Client: A tryptophan on a helix stands out at this site on acylphosphatase (acyP) from Lacticaseibacillus paracasei, and my binder is a nanobody directed at it.

The target sequence is: MVKLAKQIVVRGRVQGVGFRWATKMIADNLDISGTIENRSDGSVFIQAAGEPLNLAKFVAKVKAGPNPYANVSTYEEQPLEDVPNFRGFQVTG

The starting nanobody is: QVQLVESGGGVVQPGRSLRLSCAASGFTFSSYDMGWYRQAPGKQRELVASISDSGGYTNYADSVKGRFTISRDNSKNTMYLQMNSLKPEDTAVYYCARDLFYSEPGWSDYWGQGTQVTVSS

Structure prediction before any mutation:
Amino acid sequence: MVKLAKQIVVRGRVQGVGFRWATKMIADNLDISGTIENRSDGSVFIQAAGEPLNLAKFVAKVKAGPNPYANVSTYEEQPLEDVPNFRGFQVTG
Amino acid sequence: QVQLVESGGGVVQPGRSLRLSCAASGFTFSSYDMGWYRQAPGKQRELVASISDSGGYTNYADSVKGRFTISRDNSKNTMYLQMNSLKPEDTAVYYCARDLFYSEPGWSDYWGQGTQVTVSS
Repeated sequence: MVKLAKQIVVRGRVQGVGFRWATKMIADNLDISGTIENRSDGSVFIQAAGEPLNLAKFVAKVKAGPNPYANVSTYEEQPLEDVPNFRGFQVTG
Repeated sequence: QVQLVESGGGVVQPGRSLRLSCAASGFTFSSYDMGWYRQAPGKQRELVASISDSGGYTNYADSVKGRFTISRDNSKNTMYLQMNSLKPEDTAVYYCARDLFYSEPGWSDYWGQGTQVTVSS
């Protein structure tokens, strides 16, 4: 199976709105593995790996806001050069 | 198992204040965003206020902004809603929720039994 991996930083109304757990539900439904955490600067950091089509769907849902309370004003991504052996999608911080 | 217990509701006149509390148990409270929802008769539940796991970020519905204040004390596993300048349209059952409720099928929702707030002259 071919997997791609990305790291993602989002900003906006993304903390205190249930962003991380809503994103985990989306990731689990799309068989995306990785991690998600709040950062002290108000951003949310994501590492996500999965099959290319599902990862693209995941990214689209994250950009659109994973629930009605979130608003993503800035989205940045970079490829992960080495794909970690993630066990599911986990909220780490 | 996750338990959320709301308290502090009551019957008050317009312009008065109430403070709601939500006592949490059965999970690591400090790891979760939390929210207050309300539901008036015949209406859908709506998010009133939310707060990040650390307490550093808060959000409010436009209808309550400037009047309501959400807070939390992670050492006591408790979230609060201070409701000032209450209006008849604030009349509802108020629920605290973990994972910030959103009504798509398959989402995991945890909330309490609710506490009634009635604002009437």

Consultant: Every structure and binding effect here is computed, not measured. Numbering is sequential along each chain, without an antibody scheme.

That tryptophan is target Trp21, and binder Tyr32 and Asp99 rest against it. Binder Asp33 hydrogen-bonds to the target backbone at Gly16, Val17 and Gly18, and joins binder Asp53 in forming salt bridges with target Arg20. CDR3 stretches from the target's helix to its loop around Tyr69. Each design is compared with the parent sequence, meaning the best so far.

Client: In CDR3, Ser103, Glu104 and Pro105 make no lasting target contact. Does the S103D+E104S+P105S design hold on more tightly?

Consultant: Seemingly not; its predicted grip stays similar, so the parent sequence stands. Asp103 only grazes target Met25, and both serines stay free. Binder Tyr57 and Asn59 gain hydrogen bonds to the target backbone without evident benefit.

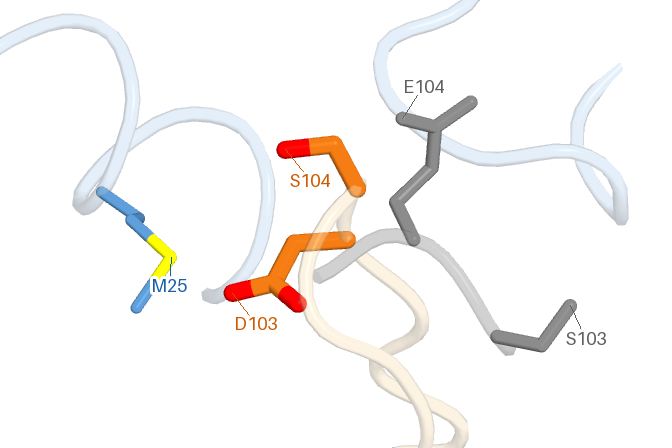
S103D+E104S near target Met25, with the old binder overlaid on the new pose, old side chains gray, new ones orange and target residues blue. Dashes in these pictures mark polar contacts in a single prediction; a bond that most other predictions lack is treated as absent in the text.

Client: Binder Tyr102 lies against target Pro68 and Tyr69. What is the expected effect of Y102P?

Consultant: It is expected to enhance binding, and is carried forward. Pro102 keeps the Tyr69 contact, while the backbone of binder Leu100 gains a hydrogen bond to target Asn67. Proline restricts the backbone, which may settle CDR3 into a useful shape.

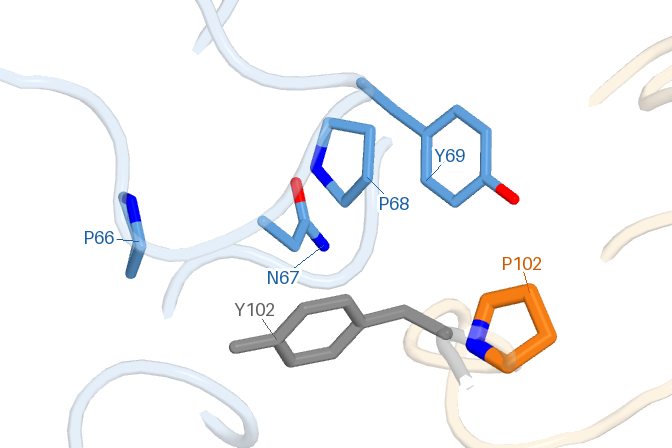
Y102P beside target Pro66, Asn67, Pro68 and Tyr69.

Client: Asn59 in CDR2 touches target Arg13 and Val17, while binder Pro102 and Trp107 meet target Tyr69 and Met25, respectively. Suppose N59E+P102Y+W107Y is introduced. What happens to binding?

Consultant: It is predicted to weaken greatly, so the parent sequence stays. Glu59 and Tyr107 keep their predecessors' partners, and Tyr102 touches target Pro68 and hydrogen-bonds to Tyr69. These contacts don't explain the loss.

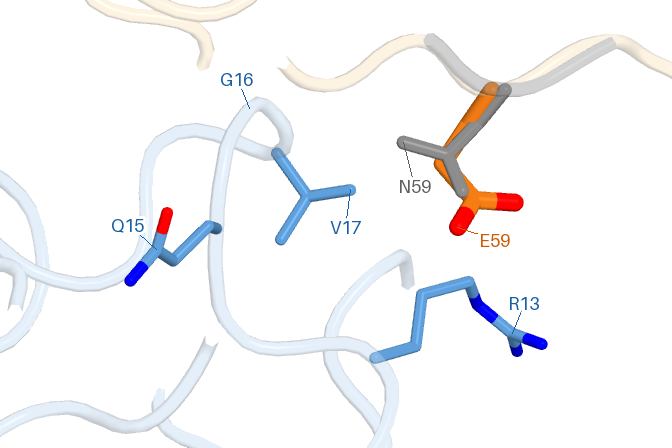
N59E with target Arg13, Gln15, Gly16 and Val17.

Client: Gly56 in CDR2 has no stable partner. If we swap in G56S+P102Y+W107Y, again replacing the residues on target Tyr69 and Met25, does the binder hold on any differently?

Consultant: Yes, it is predicted to lose a little hold, and is set aside. None of the new residues keeps a target contact. The milder loss suggests that Glu59 hurts the previous design, despite the positive target Arg13 nearby, though neither design isolates it.

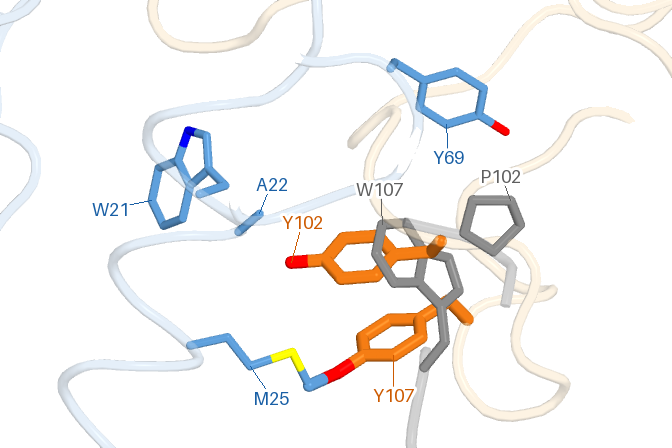
P102Y+W107Y with target Trp21, Ala22, Met25 and Tyr69.

Client: Arg98, at the base of CDR3, is also clear of the target. Assume R98K+P102W+W107Y is introduced, altering those same two contact positions. Is binding predicted to drop?

Consultant: No, it's predicted to rise, and this becomes the parent sequence. Trp102 spans Ala22 and Met25 on the target's helix and Asn67 and Pro68 on its loop. Lys98 stays free, Tyr107 only brushes Met25, and binder Leu100 loses its hydrogen bond. The broad indole ring bridging both surfaces is a plausible cause, but the three mutations share the result.

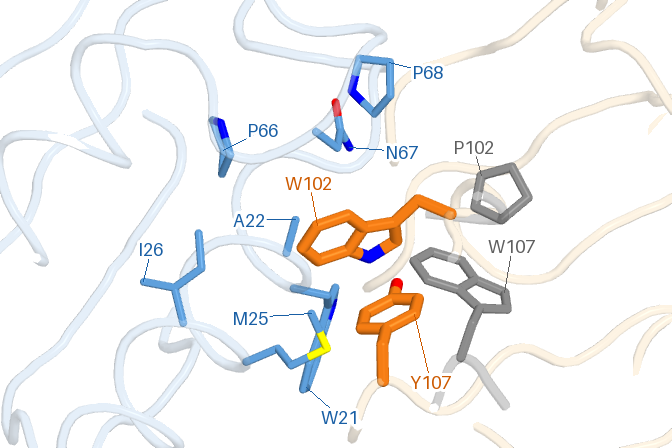
P102W+W107Y with target Ala22, Met25, Asn67 and Pro68.

Client: Ser31 in CDR1 skims target Arg20 and Trp21, Ser52 in CDR2 skims target Gln15 and Gly16, and Trp102 forms that bridge. Does S31T+S52T+W102Y tend to improve or spoil binding?

Consultant: It spoils predicted binding badly and is dropped. Thr31's backbone bonds to target Trp21, Thr52 makes firmer contact, and Tyr102 keeps the helix contacts while bonding to the backbone of target Pro66. However, binder Leu47, Tyr57 and Asp99 lose packing against target Tyr69, Gly42 and Trp21, respectively, which may outweigh the new hydrogen bonds.

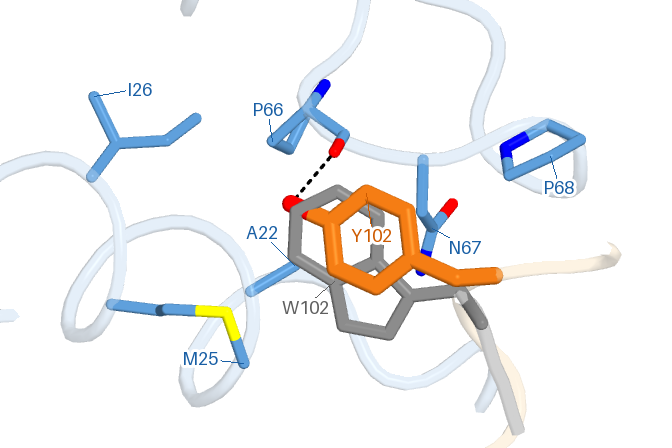
W102Y among target Ala22, Met25, Pro66 and Pro68.

Client: Binder Leu100 touches target Val17 and Tyr69, and the backbone of binder Phe101 bonds to that tyrosine. Does L100F+F101T+W102Y, which also replaces the bridging tryptophan, hold on more tightly?

Consultant: Seemingly not; its modelled grip loosens sharply, and the parent sequence remains. Phe100 adds target Gly18, Thr101 meets target Trp21, and Tyr102 touches only the loop. Binder Tyr32 and Asp99 both leave Trp21, and framework Tyr37 loses its bond to Tyr69, so the altered CDR3 probably disturbs both aromatic anchors.

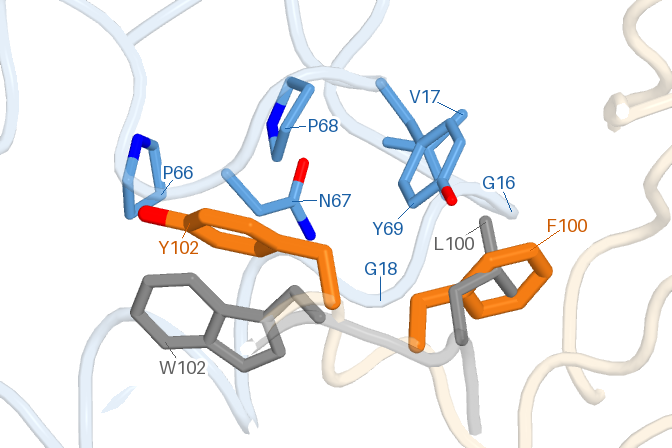
L100F+W102Y with target Val17, Gly18, Asn67, Pro68 and Tyr69.

Client: Binder Phe101 has that backbone bond to target Tyr69, while Ser103 has no partner. What effect is expected from F101Y+S103P?

Consultant: Essentially none is expected, so the pair is not adopted. Tyr101 keeps the bond and Pro103 stays free. Binder Ser31 and Asn59 gain hydrogen bonds, but binder Lys65 nears target Arg13, and those like charges may offset the gain.

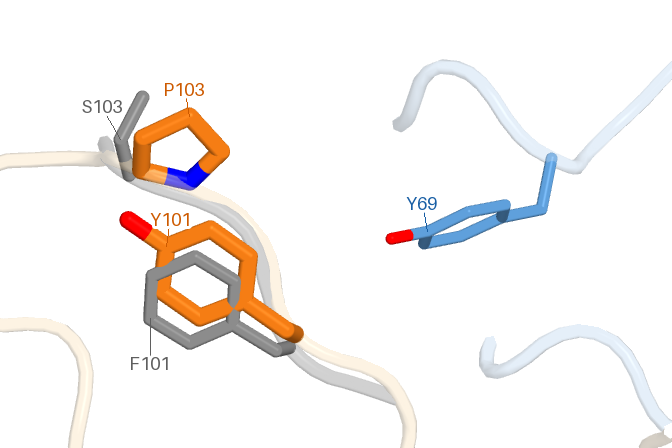
F101Y+S103P near target Tyr69.

Client: Binder Ser31 lightly touches target Arg20 and Trp21, and framework Ala61 makes no stable contact. Suppose we introduce S31R+A61E. What happens?

Consultant: Probably little change, by the prediction, and the parent sequence stays. Arg31 hydrogen-bonds to the backbone of target Val91, while Glu61 finds no partner. Binder Trp102 slips off target Asn67 and Pro68, perhaps cancelling the benefit.

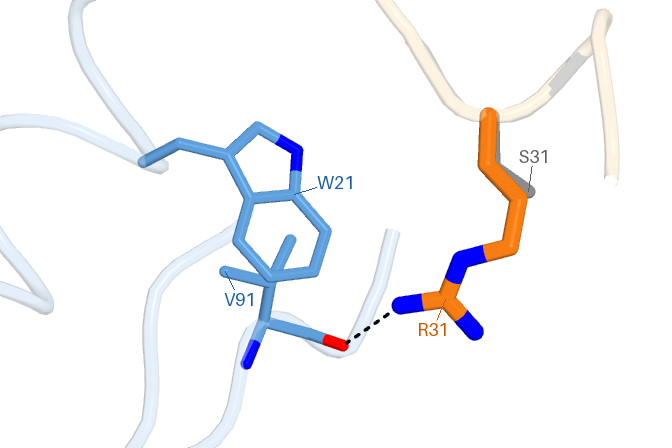
S31R with target Trp21 and Val91.

Client: If we swap in F101Y alone, where the binder's backbone bonds to target Tyr69, is the hold any different?

Consultant: Yes, it is predicted to hold slightly better, and the mutation joins the parent sequence. The backbone bond persists, and binder Asn59 gains one to the backbone of target Gly16. The added hydroxyl has no target partner, so its effect is presumably indirect.

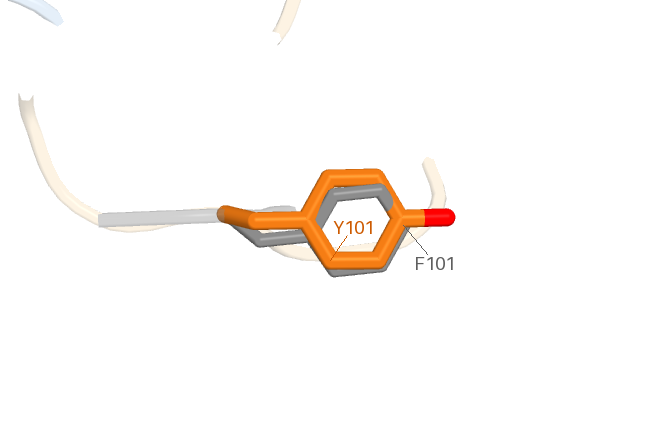
F101Y, with no target residue close enough to draw.

Client: Binder Tyr101 now makes that bond to target Tyr69, and Trp102 covers target Ala22, Asn67 and Pro68. Assuming Y101T+W102Y, is binding predicted to drop?

Consultant: Yes, it's predicted to drop slightly, so neither mutation is kept. Both new residues retain those partners, although binder Tyr37 stops packing against Tyr69. The smaller side chains may fill the space less well.

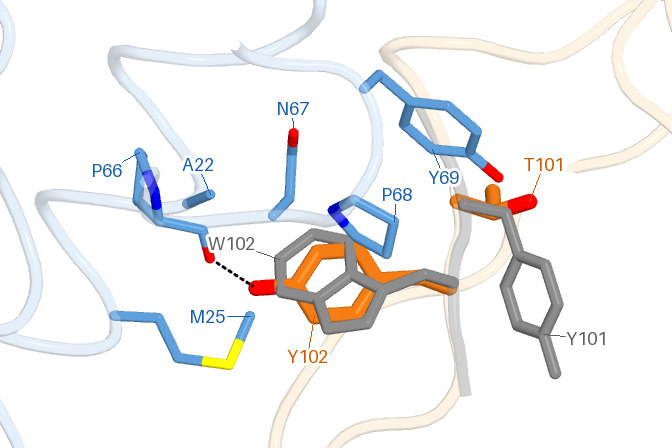
Y101T+W102Y with target Ala22, Asn67, Pro68 and Tyr69.

Client: Take those same two residues along with binder Glu104, which leans on target Met25. Does Y101F+W102Y+E104L improve or spoil binding?

Consultant: It tends to spoil it in the prediction, leaving the parent sequence in place. Phe101 shifts onto target Trp21, Ala22 and Met25, Tyr102 merely grazes target Tyr69, and Leu104 is unengaged. Binder Asp99 also leaves Trp21. CDR3 appears to rearrange at the cost of its bridge.

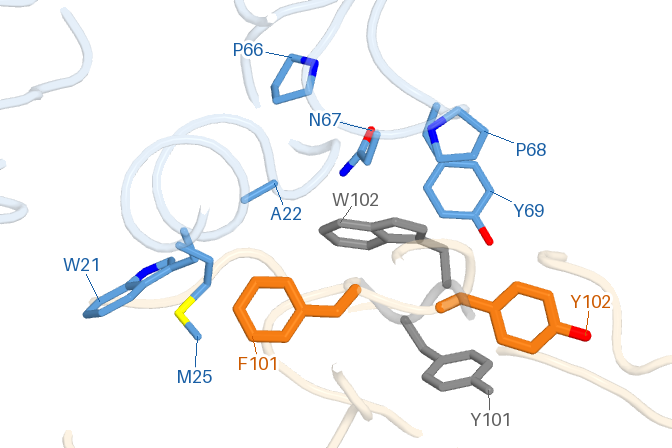
Y101F+W102Y with target Trp21, Ala22, Met25 and Tyr69.

Client: Ser108 in CDR3 has no regular target contact. Does the S108M design hold on more tightly?

Consultant: Seemingly not; its computed grip stays similar, and it is not retained. Met108 finds no partner either, so its hydrophobic bulk probably goes unused. Contacts elsewhere show both gains and losses.

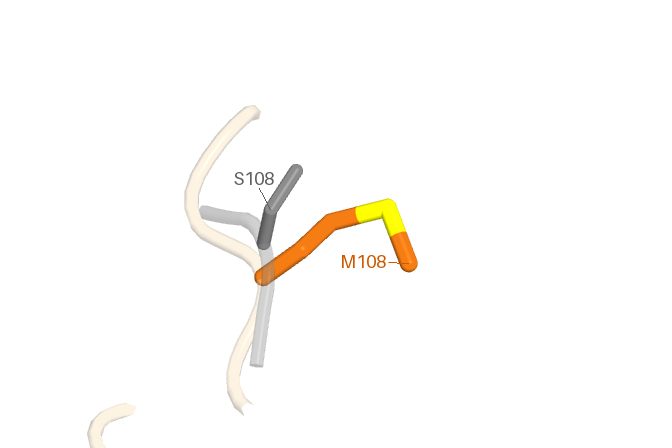
S108M, with no target residue within drawing range.

Client: Binder Ser31 still skims target Arg20 and Trp21, Tyr101 bonds to target Tyr69, and Trp102 links helix and loop. What is the expected effect of S31R+Y101F+W102Y?

Consultant: It is expected to diminish binding slightly, so the parent sequence stands. Arg31 engages target Trp21 and the backbone of Val91, but Phe101 loses the Tyr69 bond and Tyr102 lets go of target Ala22. The CDR3 losses seem to outweigh the CDR1 gain.

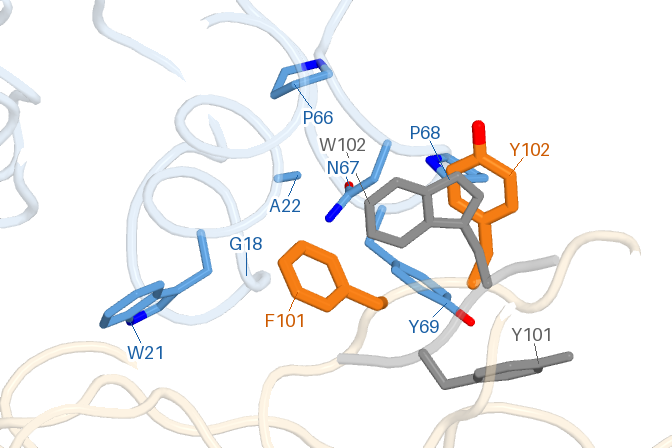
Y101F+W102Y with target Ala22, Asn67, Pro68 and Tyr69.

Client: Suppose S31R+Y110V is introduced, replacing that lightly engaged serine and a CDR3 tyrosine with no lasting target contact. What happens to binding?

Consultant: It is predicted to improve, and both mutations carry forward. Arg31 again reaches the backbone of target Val91, a job suited to a long hydrogen-bond donor, while Val110 stays off the target. Since the other Arg31 designs bring no gain, its value may depend on an undisturbed CDR3, or Val110 may help indirectly.

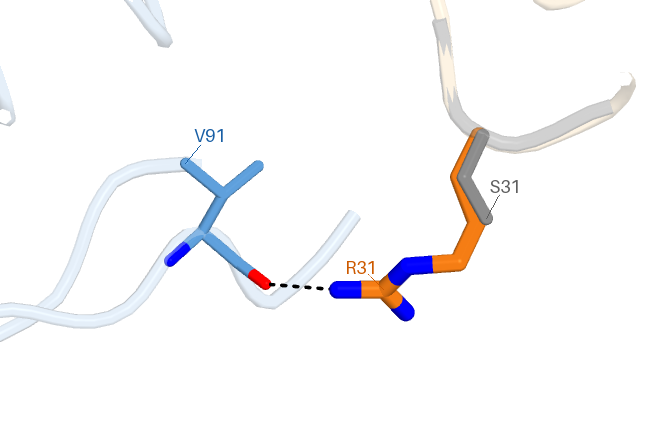
S31R beside target Val91.

Client: Binder Ser103 still has no partner. If we swap in S103P alone, does the hold change?

Consultant: Yes, the binder is predicted to lose hold, so serine stays. Pro103 makes no contact, and binder Tyr107 even gains one with target Trp21, so contacts don't account for it. Proline may constrain the backbone unfavorably beside Trp102, which could also explain why F101Y brings no gain when paired with it.

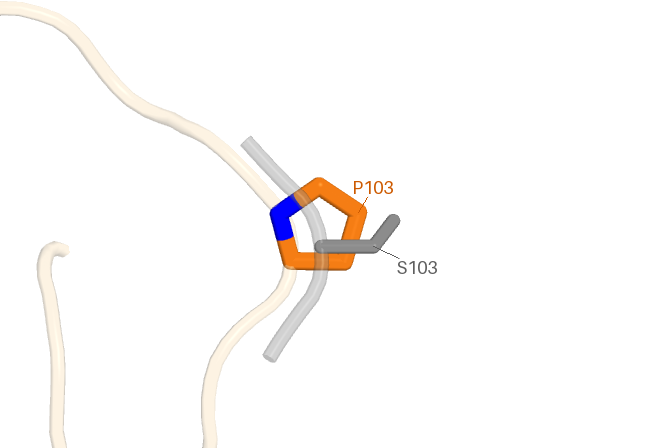
S103P, with no target residue near enough to show.

Client: Binder Trp102 touches target Ala22, Met25, Asn67 and Pro68, while binder Ser103 and Val110 are free. Assume W102T+S103P+V110Y is introduced. Is binding predicted to drop?

Consultant: Yes, it's predicted to drop, and the design is discarded. Thr102 only brushes Asn67, and binder Tyr101 loses its bond to target Tyr69. Threonine is probably too short to bridge the site, though S103P is unfavorable by itself.

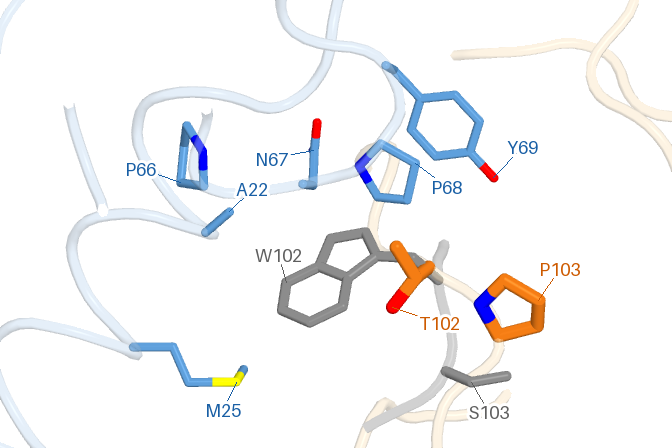
W102T+S103P with target Ala22, Met25, Asn67, Pro68 and Tyr69.

Client: Which design is best overall?

Consultant: The one carrying S31R+R98K+F101Y+P102W+W107Y+Y110V, where position 102 goes from the starting tyrosine through proline to tryptophan. It is predicted to bind far better than the start, with a confidently modelled interface.

Its sequence is: QVQLVESGGGVVQPGRSLRLSCAASGFTFSRYDMGWYRQAPGKQRELVASISDSGGYTNYADSVKGRFTISRDNSKNTMYLQMNSLKPEDTAVYYCAKDLYWSEPGYSDVWGQGTQVTVSS

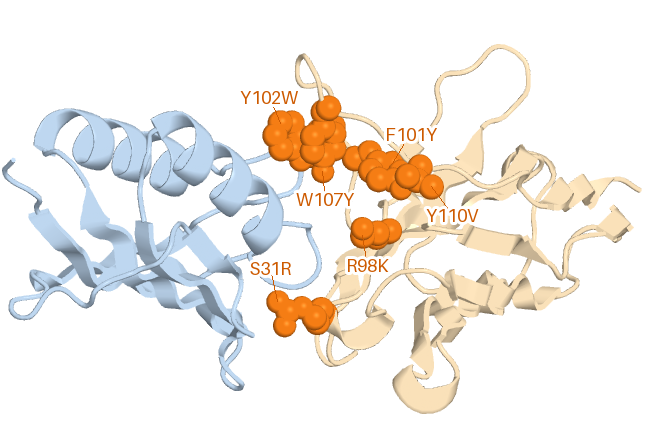
The final complex, with the target pale blue, the binder pale orange and side chains that differ from the start as orange spheres.

Client: What does this target want from a binder?

Consultant: The predictions favor a polar core flanked by aromatic packing. Acidic binder residues at 33 and 53 pair with target Arg20, and Asp33, Ser50 and Asn59 hydrogen-bond to the target backbone around Gly16. Binder Tyr32 and Asp99 cover target Trp21, while binder Tyr37, Leu47, Leu100 and the backbone at 101 surround target Tyr69. Most of these are never mutated, so their importance is inferred from contacts.

Among the varied binder positions, the predictions favor tryptophan at 102, broad enough to join the target's helix and loop, and mildly favor tyrosine at 101. Arginine at 31 is favored together with Val110, and Lys98 and Tyr107 have support only as companions of Trp102.

They disfavor proline at 103 and every design that restores tyrosine at 102. Glu59, Phe100 and Thr102 are suspect, though never isolated. Above all, they argue against gaining hydrogen bonds at the expense of existing packing around target Trp21 and Tyr69.